User: The target is the Lin1299 protein, or possibly one domain of it. What is its binding site like?

Target sequence: MTSKQKEFIDQLLLEKEWELTNDLQSYNDGEVTQEVAANIIEYLISCDDTANAAAIRVEMMNRMTDRQKNFITELLSEKIWKTTSEIEIFLSSNNTEVDKYTASVIIEYLLSCKNKYNLAI

Starting minibinder, 92 residues: SVLARARIKQLEEPGSRSQDLIDRADALDPDDADDAKERRRIFRELYALLRNADRIYNSAKRTGGASADEEAELDALFNEVSEKIKGELAKQ

Reply: On the target, Leu13, Leu14, Trp18, Leu20 and Leu24 form a hydrophobic patch, bordered by Tyr27 and Asn28. The loop carrying Trp18 also offers backbone groups and the acidic Glu17 and Glu19, and residues between Thr50 and Glu59 complete the site. The binder meets it with its first two helices. All structures and binding effects here are inferred by computation, not observed.

User: Each step alters the parent, meaning the best design so far. What does Asp26Lys do to the starting binder?

Reply: Asp26, in helix 1, has no steady contact with the target. The substitution is computed to be unfavorable, and the variant has no reliable bound pose. Contacts do not explain this, though reversing a charge might act at a distance.

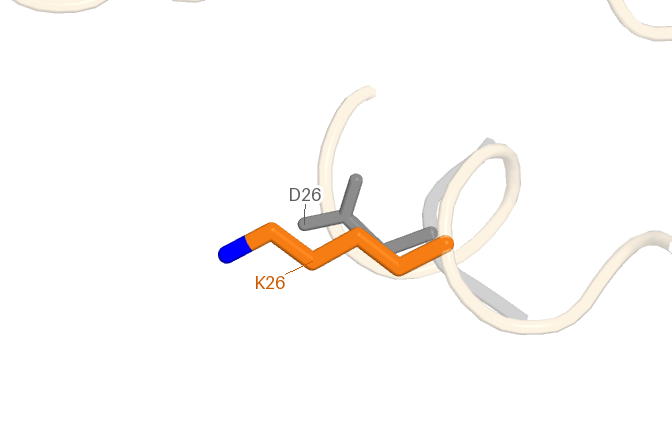
Asp26Lys overlaid on the parent's pose, old side chain gray and new orange, with no target residue (blue in other close-ups) near enough to draw. Dashes in these pictures mark polar contacts in a single prediction; the discussion ignores those that don't recur across predictions.

User: And Thr63Phe?

Reply: Thr63, in helix 2, rests against target Trp18 and Leu20. This step is computed to be unfavorable. The binder can no longer be placed with confidence, perhaps because a phenyl ring needs more room than this spot offers.

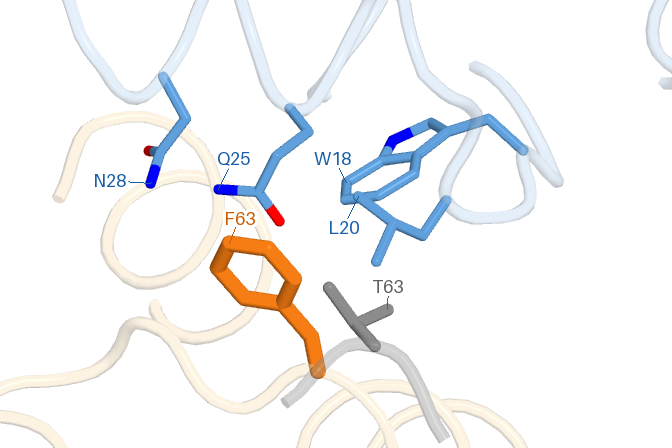
Thr63Phe beside target Trp18, Leu20, Gln25 and Asn28.

User: What about Val2Phe with Arg7Tyr?

Reply: In helix 1, Val2 touches target Tyr27 and makes a backbone hydrogen bond to Asn28. Arg7 lies against target Trp18 and hydrogen-bonds to its backbone. Together the substitutions are computed to be unfavorable, leaving the pose uncertain. Either ring could be responsible.

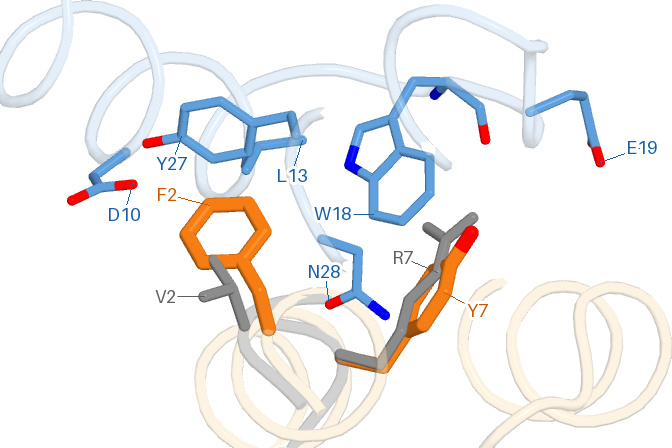
Val2Phe and Arg7Tyr overlaid near target Trp18, Tyr27 and Asn28.

User: How does Arg7Leu fare alone?

Reply: It replaces the same arginine on target Trp18, and is computed to be unfavorable. No dependable pose emerges. Leucine is hydrophobic but its side chain cannot donate a hydrogen bond, so arginine's reach and polar tip probably matter.

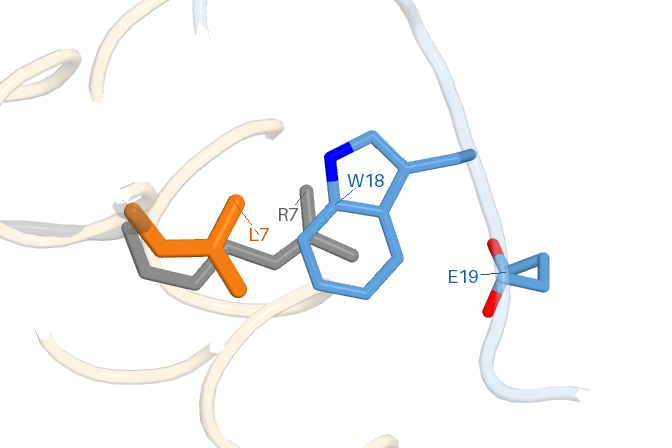
Arg7Leu overlaid near target Trp18 and Glu19.

User: What happens with Leu3Asn, Arg7Lys and Lys9Arg?

Reply: Leu3 nestles among target Leu13, Trp18, Leu24 and Asn28, with a backbone hydrogen bond to the last. Arg7 holds target Trp18, and Lys9 leans on target Leu14. The trio is computed to be unfavorable, with no settled placement. A polar asparagine in hydrophobic surroundings is a plausible cause, but it is not isolated.

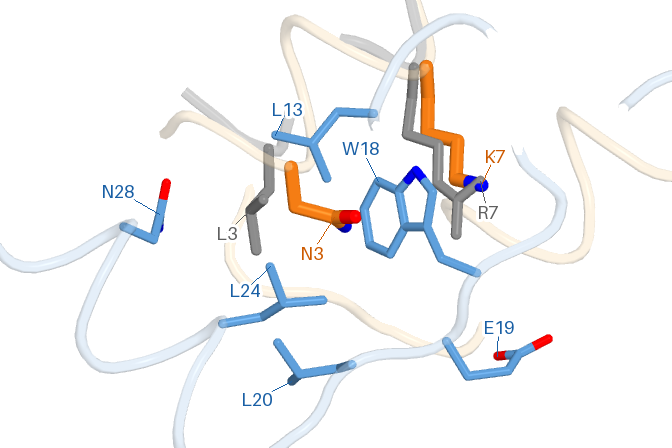
Leu3Asn and Arg7Lys overlaid near target Leu13, Trp18, Leu24 and Asn28.

User: And Gln10Lys?

Reply: Gln10, in helix 1, hydrogen-bonds to the backbone of target Leu13, Leu14 and Lys16 while lying against Leu14. Lysine here is computed to be unfavorable, and its contacts cannot be assigned. An amide both donates and accepts hydrogen bonds, an arrangement that lysine's charged amine probably cannot replace.

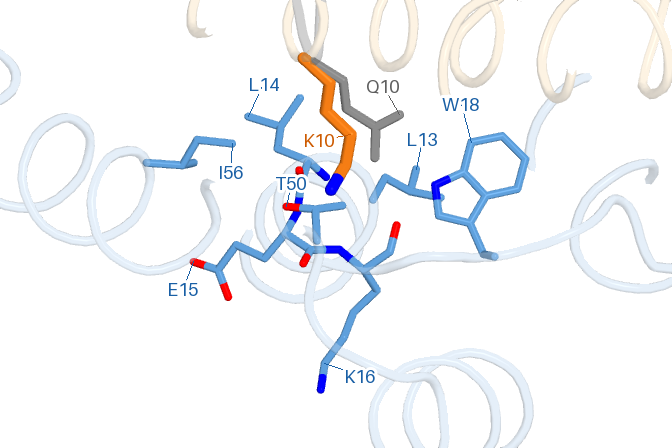
Gln10Lys overlaid near target Leu13, Leu14 and Lys16.

User: What does Leu3Phe do?

Reply: Leu3 occupies the patch around target Leu13, Trp18 and Leu24. The change is computed to be unfavorable, and the binding geometry becomes doubtful. Both side chains are hydrophobic, so size and shape likely make the difference.

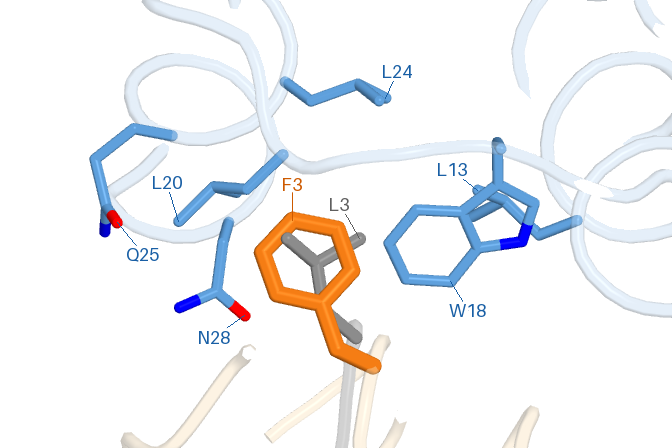
Leu3Phe among target Leu13, Trp18, Leu20 and Leu24.

User: How about Gln10Met?

Reply: This replaces the amide bonded to the backbone of target Leu13, Leu14 and Lys16. The result is computed to be unfavorable, without a trustworthy pose. Methionine is close to glutamine in size, which suggests that filling the space is insufficient without the hydrogen bonds.

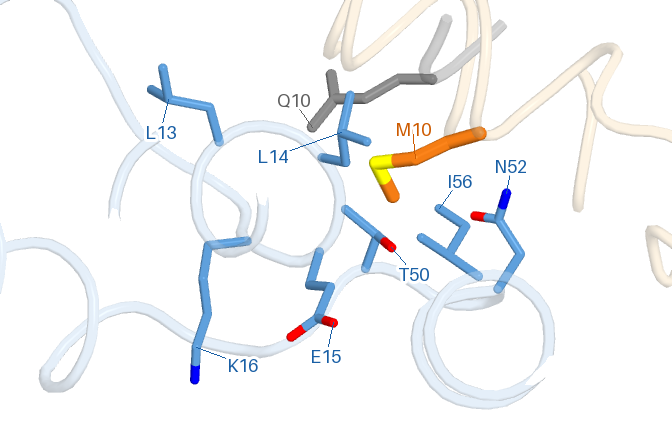
Gln10Met overlaid near target Leu13, Leu14 and Lys16.

User: What of Ala6Gly, Lys9Arg and Glu13Gln together?

Reply: Along helix 1, Ala6 grazes target Leu13, Leu14 and Trp18, and Lys9 touches target Leu14. Glu13 lies against target Asn52 and Ala55, near the like charge of Glu59. The combination is computed to be unfavorable, and its placement is unclear. Glycine may loosen the helix, masking any benefit from removing the repulsion, but the effects cannot be separated.

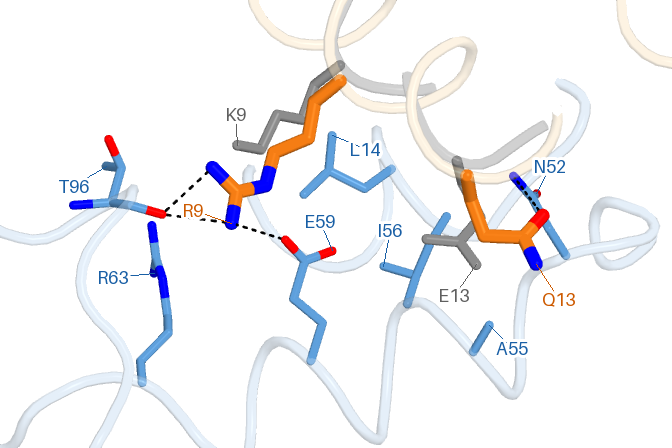
Lys9Arg and Glu13Gln beside target Leu14, Asn52, Ala55 and Glu59.

User: And Leu3Tyr, Glu13Asn and Arg62Tyr?

Reply: Leu3 sits in the hydrophobic patch, Glu13 meets target Asn52 and Ala55, and Arg62 in helix 2 forms a salt bridge with target Glu19. This set is computed to be unfavorable and yields no convincing pose. Crowding at position 3 and removal of the bridging charge are both possible causes.

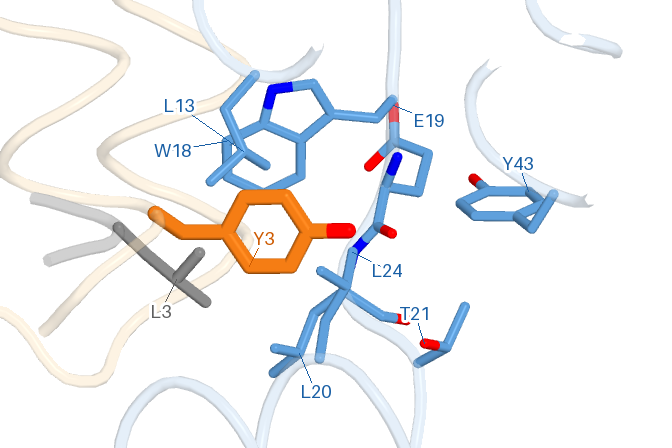
Leu3Tyr overlaid near target Leu13, Trp18, Leu20 and Leu24.

User: What comes of Val2Ile, Gln10Val and Glu13Asp?

Reply: Val2 contacts target Tyr27 and Asn28, Gln10 bonds to the target backbone, and Glu13 touches target Asn52 and Ala55. The step is computed to be unfavorable, with the pose unresolved. Losing the Gln10 amide is a likely contributor, given the single substitutions there.

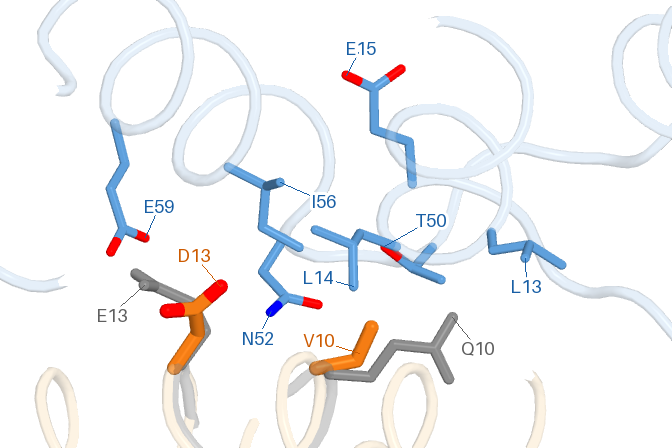
Gln10Val and Glu13Asp overlaid near target Leu13, Leu14, Asn52 and Glu59.

User: How does Ser59Ala fare?

Reply: In the parent, still the starting design, Ser59 of helix 2 only brushes target Glu19. Alanine is computed to be favorable, and this variant becomes the parent. Ala59 makes no lasting target contact, so the interface gives no explanation. Alanine's preference for helices may help.

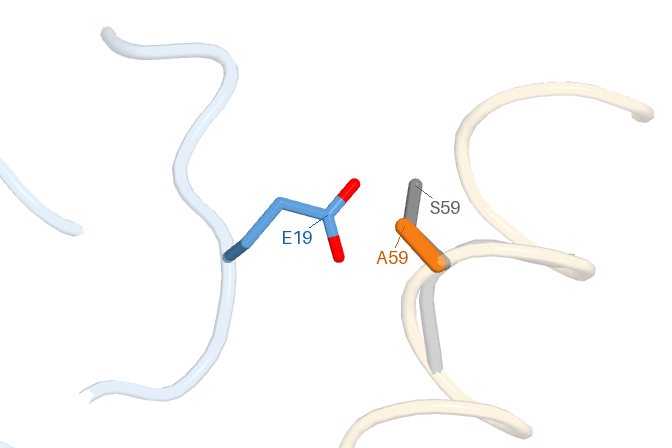
Ser59Ala beside target Glu19.

User: What about Val2Thr with Pro14Trp?

Reply: Val2 meets target Tyr27 and Asn28, while Pro14 in helix 1 rests on target Asn52. The pair is computed to be strongly unfavorable. No reliable pose remains; tryptophan's bulk may be hard to accommodate, though threonine could also contribute.

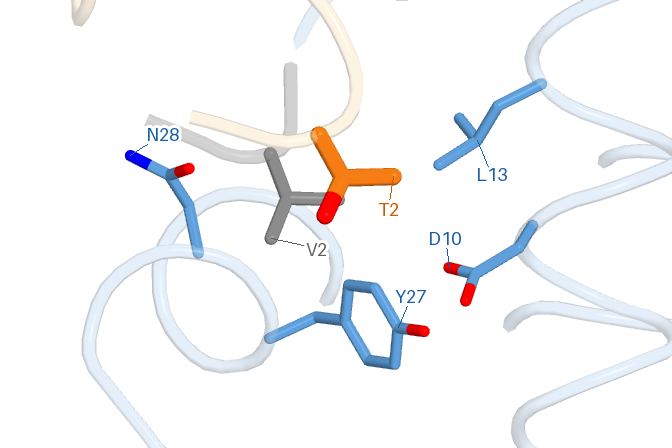
Val2Thr overlaid near target Tyr27 and Asn28.

User: And Arg7Gln, Gln10Leu and Asn52Asp?

Reply: Arg7 and Gln10 both hydrogen-bond to the target backbone, and the binder's own Asn52, in helix 2, touches target Ala51. These substitutions are computed to be unfavorable by a wide margin, and the binder cannot be positioned confidently. Disturbing both backbone anchors probably costs much, and aspartate might also repel target Glu17.

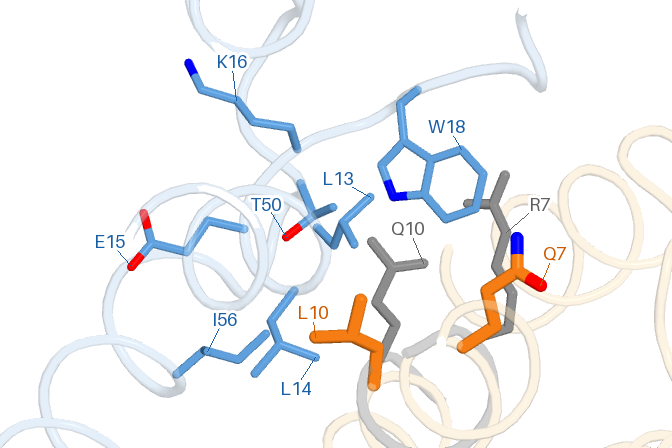
Gln10Leu and Arg7Gln overlaid near target Leu13, Leu14, Lys16 and Trp18.

User: What do Asn52Met and Thr63Glu do?

Reply: In this parent, binder Asn52 lies against target Ala51, and Thr63 against target Trp18. The outcome is computed to be strongly unfavorable, with no clear bound arrangement. Glutamate would bring a charge to a hydrophobic surface near an acidic loop, but methionine's share is unknown.

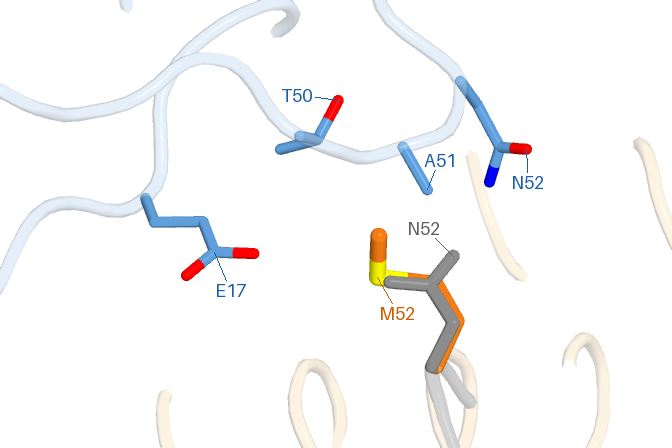
Asn52Met overlaid near target Glu17, Thr50, Ala51 and Asn52.

User: How about Glu13Leu with Pro14Ile?

Reply: Glu13 touches target Asn52 and Ala55, and Pro14 touches that same asparagine. The pair is computed to be favorable and joins Ser59Ala in the parent.

Binder Leu13 now packs against target Ile56 and makes a backbone hydrogen bond to target Asn52, which Ile14 only skims. Helix 2 gains contacts too: Leu49 meets target Asn52, Arg55 meets target Glu17, and binder Asn52 hydrogen-bonds to the backbone of target Ala51. A hydrophobic side chain plausibly suits the surface by target Ile56 and Glu59 better than an acid, and removing proline may let the helix adjust. Neither substitution can be credited alone.

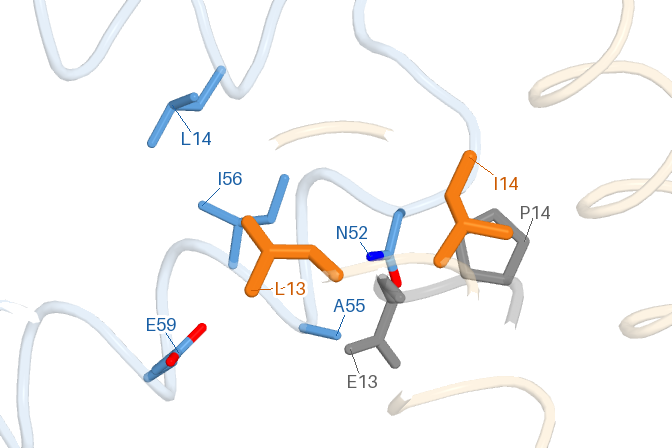
Glu13Leu and Pro14Ile beside target Asn52, Ala55, Ile56 and Glu59.

User: And Asn52Gln?

Reply: Binder Asn52 rests on target Ala51 and bonds to its backbone. Glutamine is computed to be favorable and is carried forward. It keeps that bond, packs against target Thr50 and adds a hydrogen bond to target Glu17, which probably explains the gain. Nearby, binder Leu13 gains packing against target Asn52 as Leu49 loses it, and Arg55 stops packing against target Glu17.

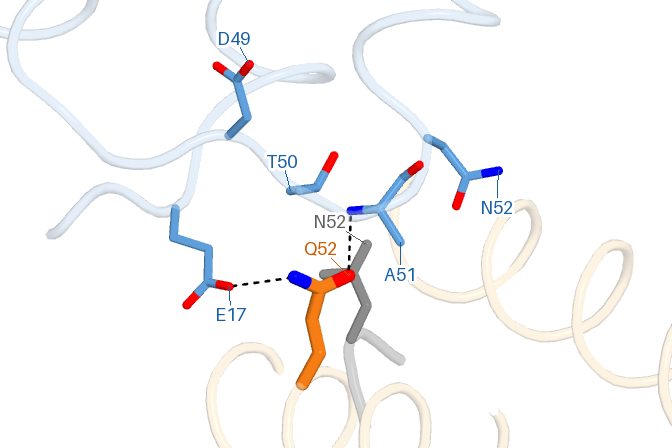
Asn52Gln beside target Glu17, Thr50 and Ala51.

User: What happens with Val2Pro, Gln52Ser and Thr63Ser?

Reply: Val2 contacts target Tyr27 and Asn28, Gln52 spans target Glu17, Thr50 and Ala51, and Thr63 now rests on target Leu20. Computed to be favorable as a group, all three enter the parent.

Pro2 lies against target Asn28, without valine's hydrogen bond or Tyr27 contact. Ser52 retains the bonds to target Glu17 and the Ala51 backbone and packs against Ala51, while Ser63 still touches target Leu20. Binder Ala6 settles onto target Leu13, and Leu49 onto target Ala51 and Asn52, although binder Leu13 loses its packing on that asparagine. Smaller side chains may allow a closer fit, and proline often suits a helix's first turn, but their separate effects are unknown.

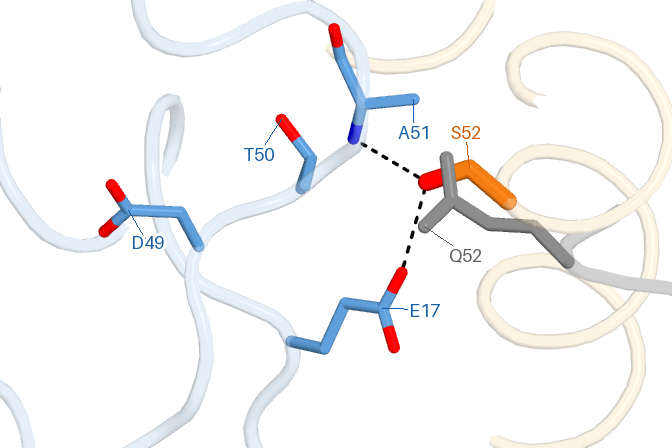
Gln52Ser beside target Glu17, Thr50 and Ala51.

User: What about Leu3Phe with Arg55His?

Reply: Leu3 contacts target Leu13, Trp18, Leu24 and Asn28, and Arg55 now lies against target Glu17 in a salt bridge. This step is computed to be strongly unfavorable, so the parent stands.

Phe3 reaches target Leu20 but loses Leu13 and the backbone bond to Asn28. His55 touches target Glu17 without a salt bridge. Binder Ser1 also loses its hydrogen bond to target Asn28, and Ala6 and Ser52 lose their packing. The ring probably displaces helix 1, in keeping with its earlier result alone, and the mostly neutral histidine may add to the cost.

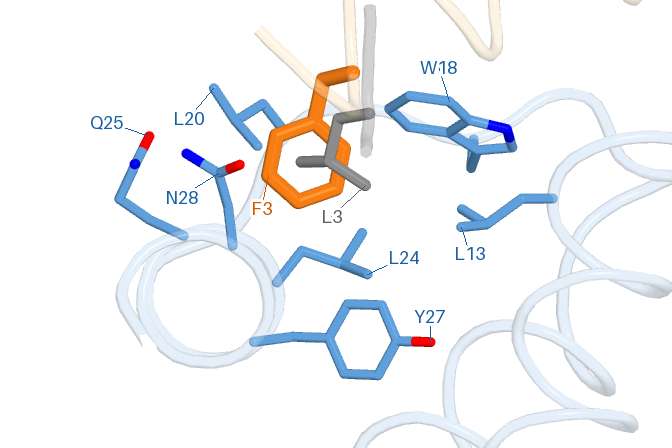
Leu3Phe among target Leu13, Trp18, Leu20, Leu24 and Asn28.

User: Which design is best overall?

Reply: The one carrying Val2Pro, Glu13Leu, Pro14Ile, Asn52Ser, Ser59Ala and Thr63Ser. It is computed to be far more favorable than the start, and its interface is predicted with confidence.

Final sequence: SPLARARIKQLELIGSRSQDLIDRADALDPDDADDAKERRRIFRELYALLRSADRIYNAAKRSGGASADEEAELDALFNEVSEKIKGELAKQ

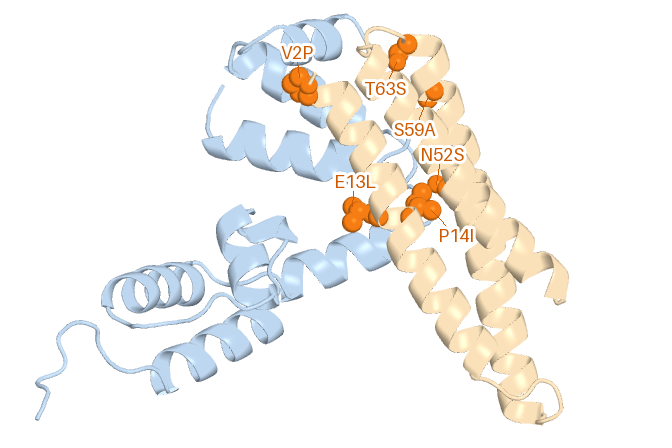
The whole final complex, target pale blue and binder pale orange, with side chains that differ from the start as orange spheres.

User: So what does this target want from a binder?

Reply: On helix 1, the predictions favor leucine at position 3 for the hydrophobic patch, arginine at 7 for target Trp18 and its backbone, and glutamine at 10 for the backbone of target Leu13, Leu14 and Lys16. They also favor leucine and isoleucine at binder positions 13 and 14, as a pair, facing target Ile56 and Asn52.

On helix 2, they favor a neutral hydrogen-bonding side chain at 52, glutamine or serine, linking target Glu17 and Ala51. The best model keeps Arg55 and Arg62 in salt bridges with target Glu17 and Glu19, and has small residues at 59 and 63.

The single substitutions argue against phenylalanine at 3 or 63, leucine at 7, losing the amide at 10, and lysine at 26. Glycine at 6, tryptophan at 14 and acids at 52 or 63 are suspect only from combined changes. Overall, the predictions favor compact hydrophobic contacts supported by hydrogen bonds to the target's backbone.